The target is an HTH marR-type domain-containing protein from Rhizobiaceae, and the binder is a small designed protein. Every structure and every binding outcome below is computed, and none has been measured.

Target sequence: MQVRFDKQERLYKAIKLVRPIHLNVHRSIERMLEGSGISVAERAVLELLCGEPLTVPEAARRLSMKRQFVLRIVVGLLAKGFLEKQPNPEHRRAYFCVPSVAGRDLFAAIHQRELELLHAVLGDINQTEVVAALRVMTRVATAFEDLARELGAPDLKEGS
Starting binder, the first parent: GLEEQFEALAAKIEAALNDPNADLDKVQAQARKLVKILVKMIQEVLRAGPDKGEEGEKENQLLKEHADKVAQLRKRLREMQAERNQ

Structure prediction before any mutation:
Amino acid sequence: MQVRFDKQERLYKAIKLVRPIHLNVHRSIERMLEGSGISVAERAVLELLCGEPLTVPEAARRLSMKRQFVLRIVVGLLAKGFLEKQPNPEHRRAYFCVPSVAGRDLFAAIHQRELELLHAVLGDINQTEVVAALRVMTRVATAFEDLARELGAPDLKEGS
Amino acid sequence: GLEEQFEALAAKIEAALNDPNADLDKVQAQARKLVKILVKMIQEVLRAGPDKGEEGEKENQLLKEHADKVAQLRKRLREMQAERNQ
């Protein structure tokens, strides 16, 4: 009895593209931002905080970055006037970071430039393909996040 | 300046794409150079910072038009490359 894995092989090839895509998107954005006064890491933190207020530990978890590195980024963005502190009623010593008006305007300008670049180099990909790719990549990202969490969880021994 | 460089190169690419015997490797190199010019324009806008006034809106529209022109020319190039491979 033979089992064919043609769909799984295509999915495997798609998943293998994640690493080169990540590396080259990072390099492309880094070059786009040269001389702008903001780094790729600062852009990523600013993007996340434009979505919702977070503490430094929360942002670090969401970005899969070390806490002390994210703290340095946040301190720099605060000093540049792109972030503001917001009181955290649950913890007086831990503040939420939110973008200032200048921070929101900066991210909006960067995001617009990113969309222009995407259009210039990938604008011929049709809408149906883009929607399908987003759906599949979301499913893959969620599946491996869940799998990594399950496989890393310690087993609870019976009677413990 | 960058605008004149963009328009001149885009015109050269467009003329080459109207020639069925064009050297498509050369056109590909020109298209990559056109993307580089677009990125330089983007860098200048980002270095100047956000401008939400009327001048900033005109600049955003101009970059959008240039990005669209690059997309159109690159699409035509890929179509010609595909036809020659058949």

Step 1. Tell me what Ile42 to Met, in the binder's second helix, does to predicted affinity for the target.
Result: It is predicted to raise it. In the parent, Ile42 packs against Met32 and Arg113 of the target. Met42 keeps both neighbors and adds Glu116 and Leu117, while the binder's Arg78, elsewhere, comes to pack on Asp124. The likely reason is that methionine's longer, flexible, greasy side chain covers more of the target's surface. Met42 is carried into the new parent.

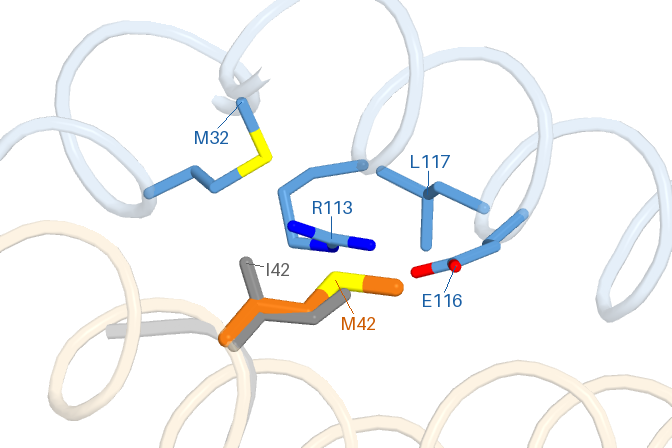
Close-up of Ile42 to Met, with the old side chain in gray, the new one in orange and the target's Met32, Arg113, Glu116 and Leu117 in blue. These views use one predicted model apiece and draw its polar contacts as dashes; the text follows the consensus of the predictions, so the two can differ.

Step 2. Is Lys52 to Glu, in a loop of the binder, a gain-of-affinity substitution?
Result: No, it is predicted to reduce affinity. Lys52 forms a salt bridge with the target's Asp105 in the parent. Glu52 holds no lasting contact with the target at all. Charge probably explains this: a positive side chain attracts Asp105, whereas a second negative one is repelled by it. The parent keeps Lys52.

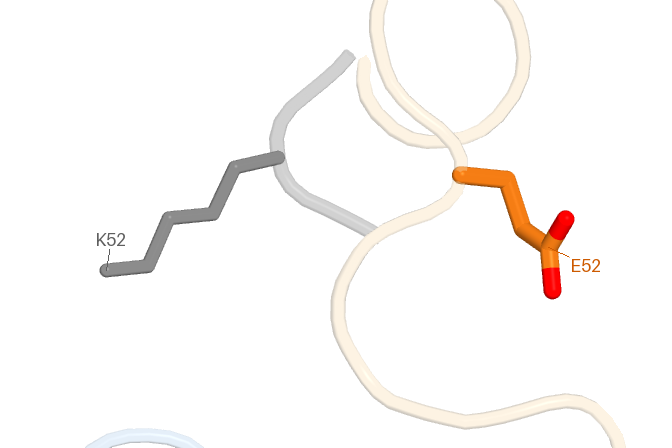
Close-up of Lys52 to Glu, with the old binder laid onto the new pose and no target residue near enough to be drawn.

Step 3. I would appreciate it if you could let me know whether the Arg74 to Ile substitution, in the binder's third helix, tends to improve or spoil predicted binding to the target.
Result: It seems to do neither, according to the prediction. Arg74 only grazes the target's Ala120 and Val121, and Ile74 grazes the same two. Away from the mutation, Arg78 stops packing on Asp124. With so light a contact before and after, trading a charged side chain for a greasy one probably has little to act on. The parent keeps Arg74.

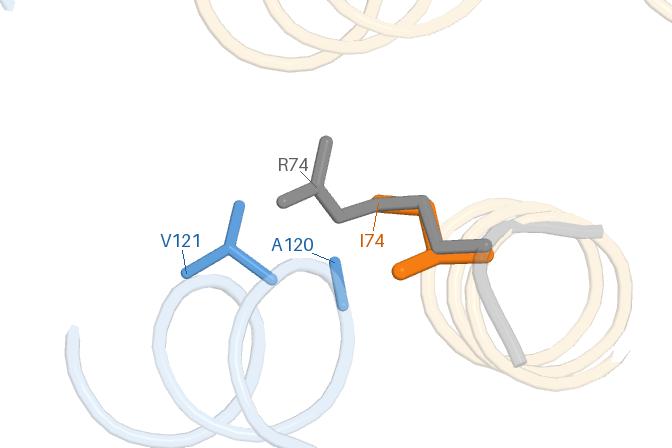
Close-up of Arg74 to Ile beside the target's Ala120 and Val121.

Step 4. Is predicted binding to the target diminished in the Leu46 to Val variant, changed in the second helix?
Result: Yes, it is predicted to be diminished. Leu46 packs firmly against Met32, Ala109, Ile110 and Arg113 of the target. Val46 makes only glancing contact with Met32, Leu33, Ser36, Ile110 and Arg113, and a new contact between the binder's Gln43 and the target's Arg31 does not make up for it. Valine is still hydrophobic but shorter, so it probably fills this spot less well. The parent keeps Leu46.

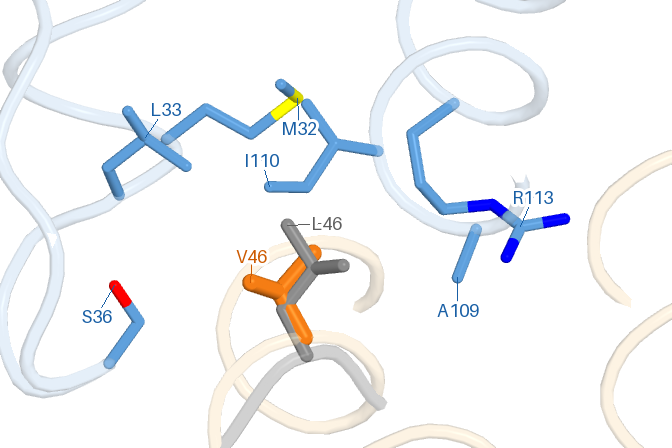
Close-up of Leu46 to Val, with the target's Met32, Leu33, Ser36, Ala109, Ile110 and Arg113.

Step 5. Could you be kind and say whether, after Gln43 to Asn in the second helix, the binder is predicted to attach to the target better than before?
Result: No, about as before, by the prediction. The side chain of Gln43 hydrogen-bonds to the backbone of the target's Arg31 and packs on Met32. Asn43 also packs on Met32, but its hydrogen bonds go to the backbone of Met32 and Glu34 instead. Elsewhere, Pro50 gains packing on Leu106. Both side chains carry the same amide group, which probably lets one stand in for the other. The parent keeps Gln43.

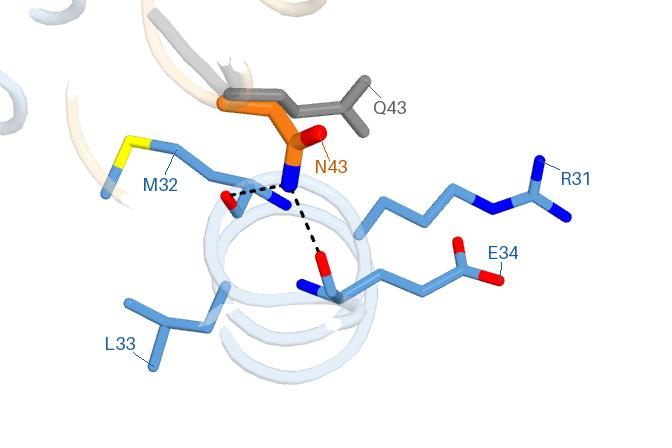
Close-up of Gln43 to Asn, with the target's Arg31, Met32, Leu33 and Glu34.

Step 6. Tell me what Leu63 to Phe, in the third helix, does to predicted affinity for the target.
Result: It is predicted to raise it. Leu63 packs on the target's Arg113 alone, while Phe63 packs on Arg113, Glu116 and Leu117. The neighbors shift too. Leu38 and Val39 now pack on Leu117, and Met42 gives up Glu116 and Leu117 but gains Ile110, while Leu46 loses Met32. The larger aromatic ring probably helps by covering more of this surface. Phe63 joins Met42 in the new parent.

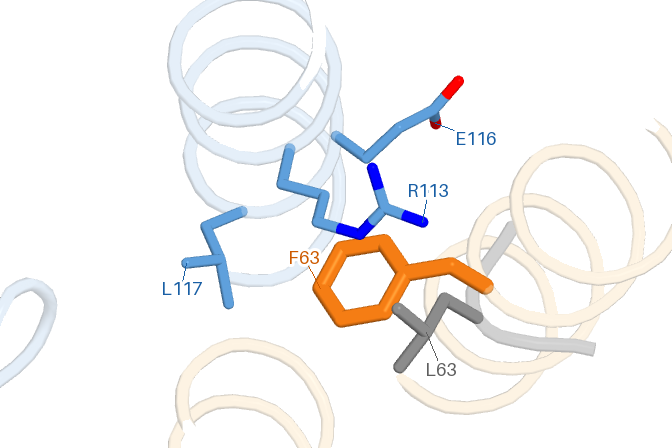
Close-up of Leu63 to Phe, with the target's Arg113, Glu116 and Leu117.

Step 7. Is Met42 to Gln, at the position already changed in step 1, a gain-of-affinity substitution?
Result: No, it is predicted to reduce affinity. Met42 packs on Met32, Ile110 and Arg113 of the target, and Gln42 keeps only Arg113. Nearby, Gln43 gains packing and a hydrogen bond to Glu34, and Leu46 gains Leu33, yet the prediction still falls. Glutamine is similar in length to methionine but polar, so it is probably a poor partner for Met32 and Ile110. The parent keeps Met42.

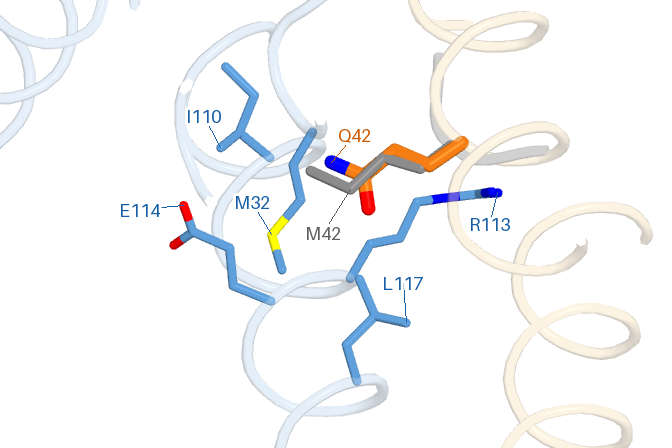
Close-up of Met42 to Gln, with the target's Met32, Ile110, Arg113, Glu114 and Leu117.

Step 8. I would appreciate it if you could let me know whether the Ala67 to Glu substitution, in the third helix, tends to improve or spoil predicted binding to the target.
Result: It tends to spoil it, and the predicted loss is large. Ala67 packs on the target's Glu116, and Glu67 packs on both Glu116 and His119. Around it, Leu38 loses Leu117, Val45 loses Arg113, and Met42 trades Ile110 for Glu116 and Leu117, while Leu46 gains Met32. The extra contact is a doubtful gain, since it probably sets one negative charge against another at Glu116. The parent keeps Ala67.

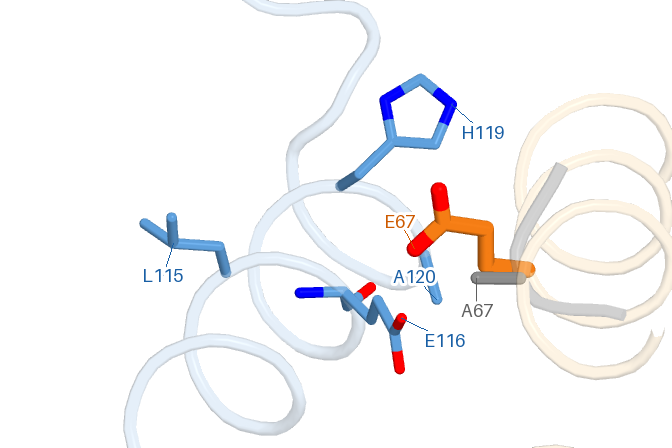
Close-up of Ala67 to Glu, with the target's Leu115, Glu116, His119 and Ala120.

Step 9. Is predicted binding to the target diminished in the Ala71 to Gln variant, one helical turn further along?
Result: No, it is predicted to be undiminished, though not improved either. Ala71 packs on the target's His119. Gln71 keeps that contact and adds Ala120 and Gly123. The contacts alone would suggest a gain, so they do not explain the level result. The parent keeps Ala71.

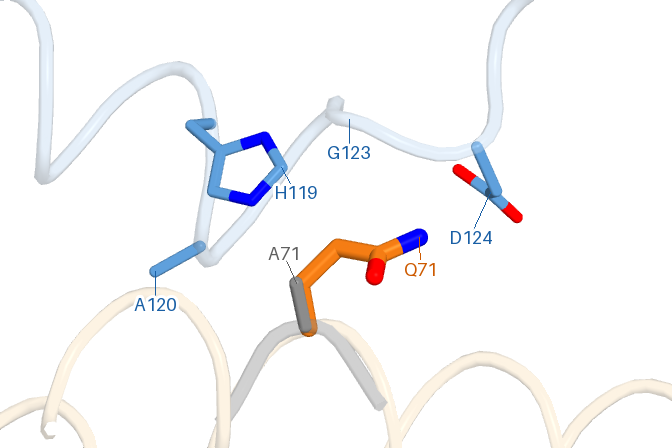
Close-up of Ala71 to Gln, with the target's His119, Ala120, Gly123 and Asp124.

Step 10. Could you be kind and say whether, after His66 to Tyr in the third helix, the binder is predicted to attach to the target better than before?
Result: Yes, it is predicted to attach better. Neither His66 nor Tyr66 holds a lasting contact with the target, and no other contact changes. The interface therefore offers no explanation, and the cause stays open. Tyr66 joins Met42 and Phe63 in the new parent.

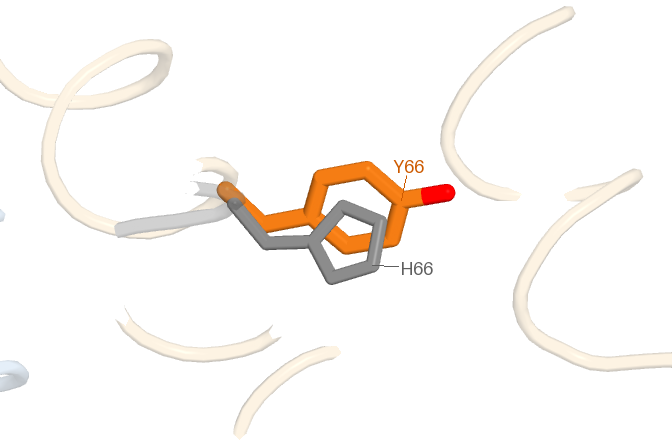
Close-up of His66 to Tyr, with no target residue near enough to be drawn.

Step 11. Tell me what Met42 to Gln does to predicted affinity for the target when it is made again, now in the parent that carries Tyr66.
Result: It is predicted to lower it, this time by a large margin. Met42 again packs on Met32, Ile110 and Arg113. Gln42 packs on Arg113 and hydrogen-bonds to it, but loses the other two. Elsewhere, Gln43 packs on Glu34, Arg47 packs on Gly35, and the backbone of Glu59 hydrogen-bonds to Arg113. As in step 7, the polar side chain probably cannot replace the lost hydrophobic packing, even with a new hydrogen bond. The parent keeps Met42.

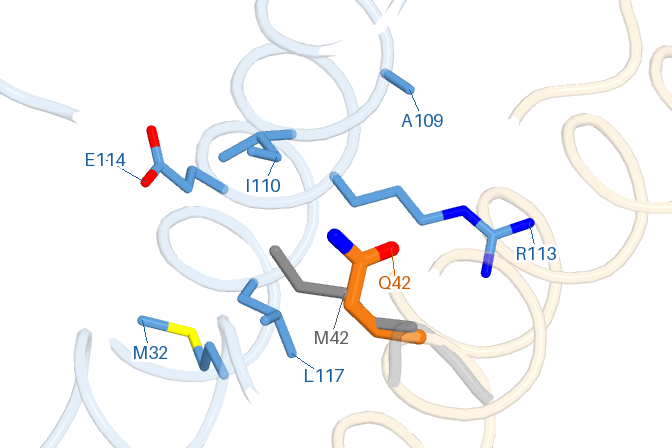
Close-up of Met42 to Gln in the parent with Tyr66, with the target's Met32, Ala109, Ile110, Arg113, Glu114 and Leu117.

Step 12. Is Arg78 to Gln, in the third helix, a gain-of-affinity substitution?
Result: No, predicted affinity is unchanged. Arg78 packs on the target's Asp124 and forms a salt bridge with it. Gln78 keeps the packing but, being uncharged, cannot keep the salt bridge. That charge pairing probably contributes little here. The parent keeps Arg78.

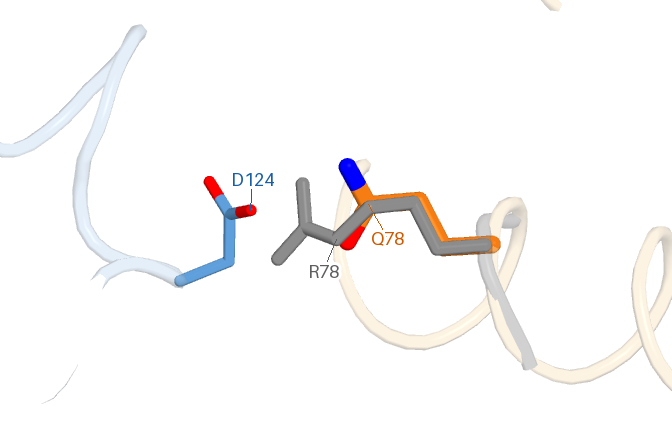
Close-up of Arg78 to Gln beside the target's Asp124.

Step 13. I would appreciate it if you could let me know whether the Val45 to Phe substitution, in the second helix, tends to improve or spoil predicted binding to the target.
Result: It tends to spoil it, according to the prediction. Val45 and Phe45 both pack on the target's Arg113, and elsewhere Gln43 gains Glu34 and Arg47 gains Gly35. Nothing is lost in these contacts, so they do not account for the decline. The bulk of the ring may be hard to fit here, but that is only a guess. The parent keeps Val45.

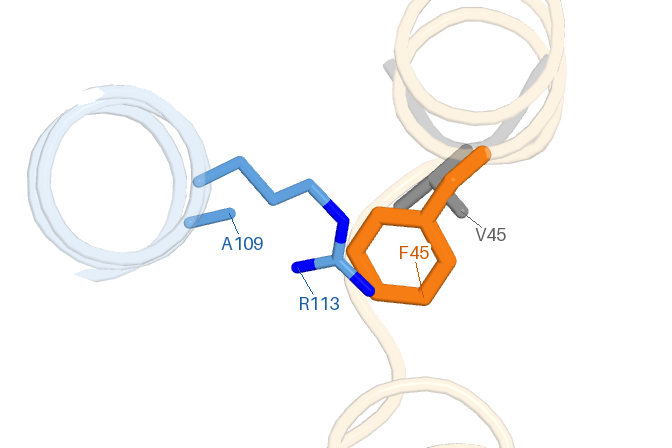
Close-up of Val45 to Phe, with the target's Ala109 and Arg113.

Step 14. Is predicted binding to the target diminished in the Val39 to Gln variant, changed in the second helix?
Result: Yes, it is predicted to be strongly diminished. Val39 packs on the target's Met32 and Leu117, whereas Gln39 merely brushes Ser28 and Leu117. Other residues adjust: Leu46 exchanges Ser36 for Met32, and Arg47 packs on Gly35 and hydrogen-bonds to the backbone of Glu34. These gains do not rescue the prediction, probably because a polar side chain suits the hydrophobic Met32 and Leu117 poorly. The parent keeps Val39.

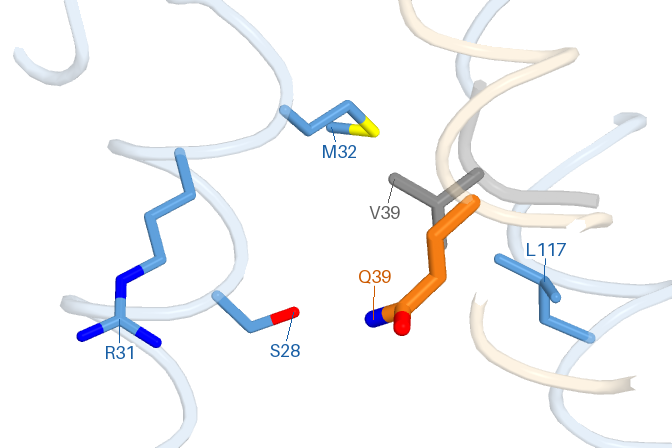
Close-up of Val39 to Gln, with the target's Ser28, Arg31, Met32 and Leu117.

Step 15. Could you be kind and say whether, after Gln43 to Asp, the binder is predicted to attach to the target better than before?
Result: No, it is predicted to attach much less well. Gln43 hydrogen-bonds to the backbone of Arg31 and packs on Met32. Asp43 loses that bond and only skims Met32, Glu34 and Gly35. Asn43, equally short, is tolerated in step 5, so the negative charge close to Glu34 is the likelier culprit. The parent keeps Gln43.

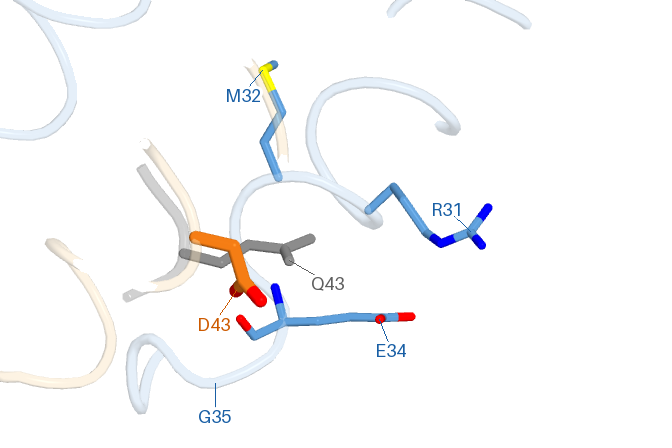
Close-up of Gln43 to Asp, with the target's Arg31, Met32, Glu34 and Gly35.

Step 16. Tell me what Val35 to Trp, in the second helix, does to predicted affinity for the target.
Result: It is predicted to lower it. Val35 packs on the target's Val121 alone. Trp35 packs on Met32, Leu117 and Val121, and its side chain hydrogen-bonds to the backbone of Leu117. The contacts increase while the prediction worsens, so they do not explain it. Placing so large a side chain may carry a cost that they do not show. The parent keeps Val35.

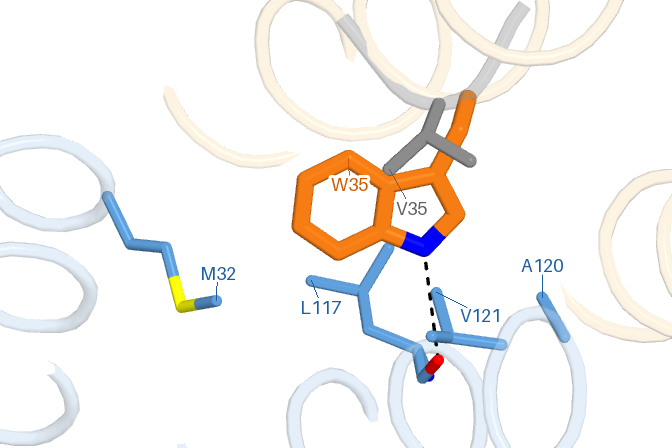
Close-up of Val35 to Trp, with the target's Met32, Leu117, Ala120 and Val121.

Step 17. Is Leu38 to Ala, also in the second helix, a gain-of-affinity substitution?
Result: No, it is predicted to reduce affinity by a large margin. Leu38 packs on the target's Leu117, and Ala38 has no lasting contact. Val39 also loses both Met32 and Leu117. Met42 swaps Ile110 for Glu116 and Leu117, and Leu46 gains Met32, without making good the loss. Alanine is probably too small to fill the space that leucine occupies. The parent keeps Leu38.

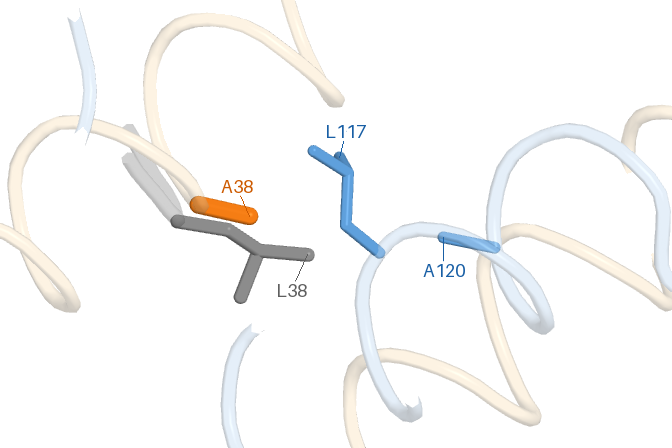
Close-up of Leu38 to Ala, with the target's Leu117 and Ala120.

Step 18. I would appreciate it if you could let me know whether the Ala71 to Leu substitution tends to improve or spoil predicted binding to the target.
Result: It seems to do neither, by the prediction. Ala71 packs on His119, and Leu71 adds Gly123 and Asp124, with Lys75 also coming to pack on Asp124. As with Gln71 in step 9, added contacts bring no predicted gain, so this stretch of the target probably offers little to win. The parent keeps Ala71.

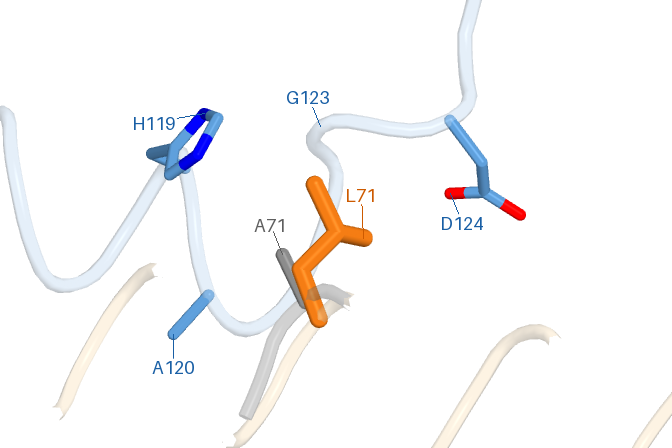
Close-up of Ala71 to Leu, with the target's His119, Ala120, Gly123 and Asp124.

The best design is therefore the parent from step 10, which differs from the starting binder by Ile42 to Met, Leu63 to Phe and His66 to Tyr. Its binding is predicted to be far better than the start's.

Final binder sequence: GLEEQFEALAAKIEAALNDPNADLDKVQAQARKLVKILVKMMQEVLRAGPDKGEEGEKENQLFKEYADKVAQLRKRLREMQAERNQ

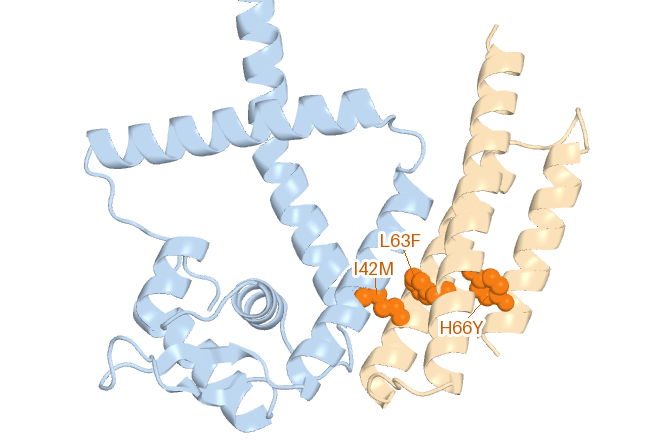
The whole final complex, with the target in pale blue, the binder in pale orange and the side chains that differ from the start as orange spheres.

What does this target want from a binder? The predictions favor a hydrophobic face on the second helix, set against the target's Met32, Ile110, Arg113 and Leu117. Leucine is favored at 38 and 46, valine at 39, and methionine at 42, where isoleucine does less well and glutamine fails twice. Phenylalanine is favored over leucine at 63 on the third helix. Size has limits, though: valine is preferred to tryptophan at 35 and to phenylalanine at 45, even though no contacts are lost there.

Charge matters where the target is acidic. Lysine at 52 suits Asp105 and glutamate does not. Position 43 accepts glutamine or asparagine, which can hydrogen-bond to the target's backbone, but not aspartate. Position 67, beside Glu116, favors small alanine over glutamate. Positions 71, 74 and 78 tolerate the changes tried, so they promise little. Tyrosine at 66 is favored for reasons the contacts do not reveal. In short, the predictions favor well-fitted greasy side chains at the center and advise against polar replacements there, against negative charge near the target's acidic residues, and against counting contacts as proof of better binding.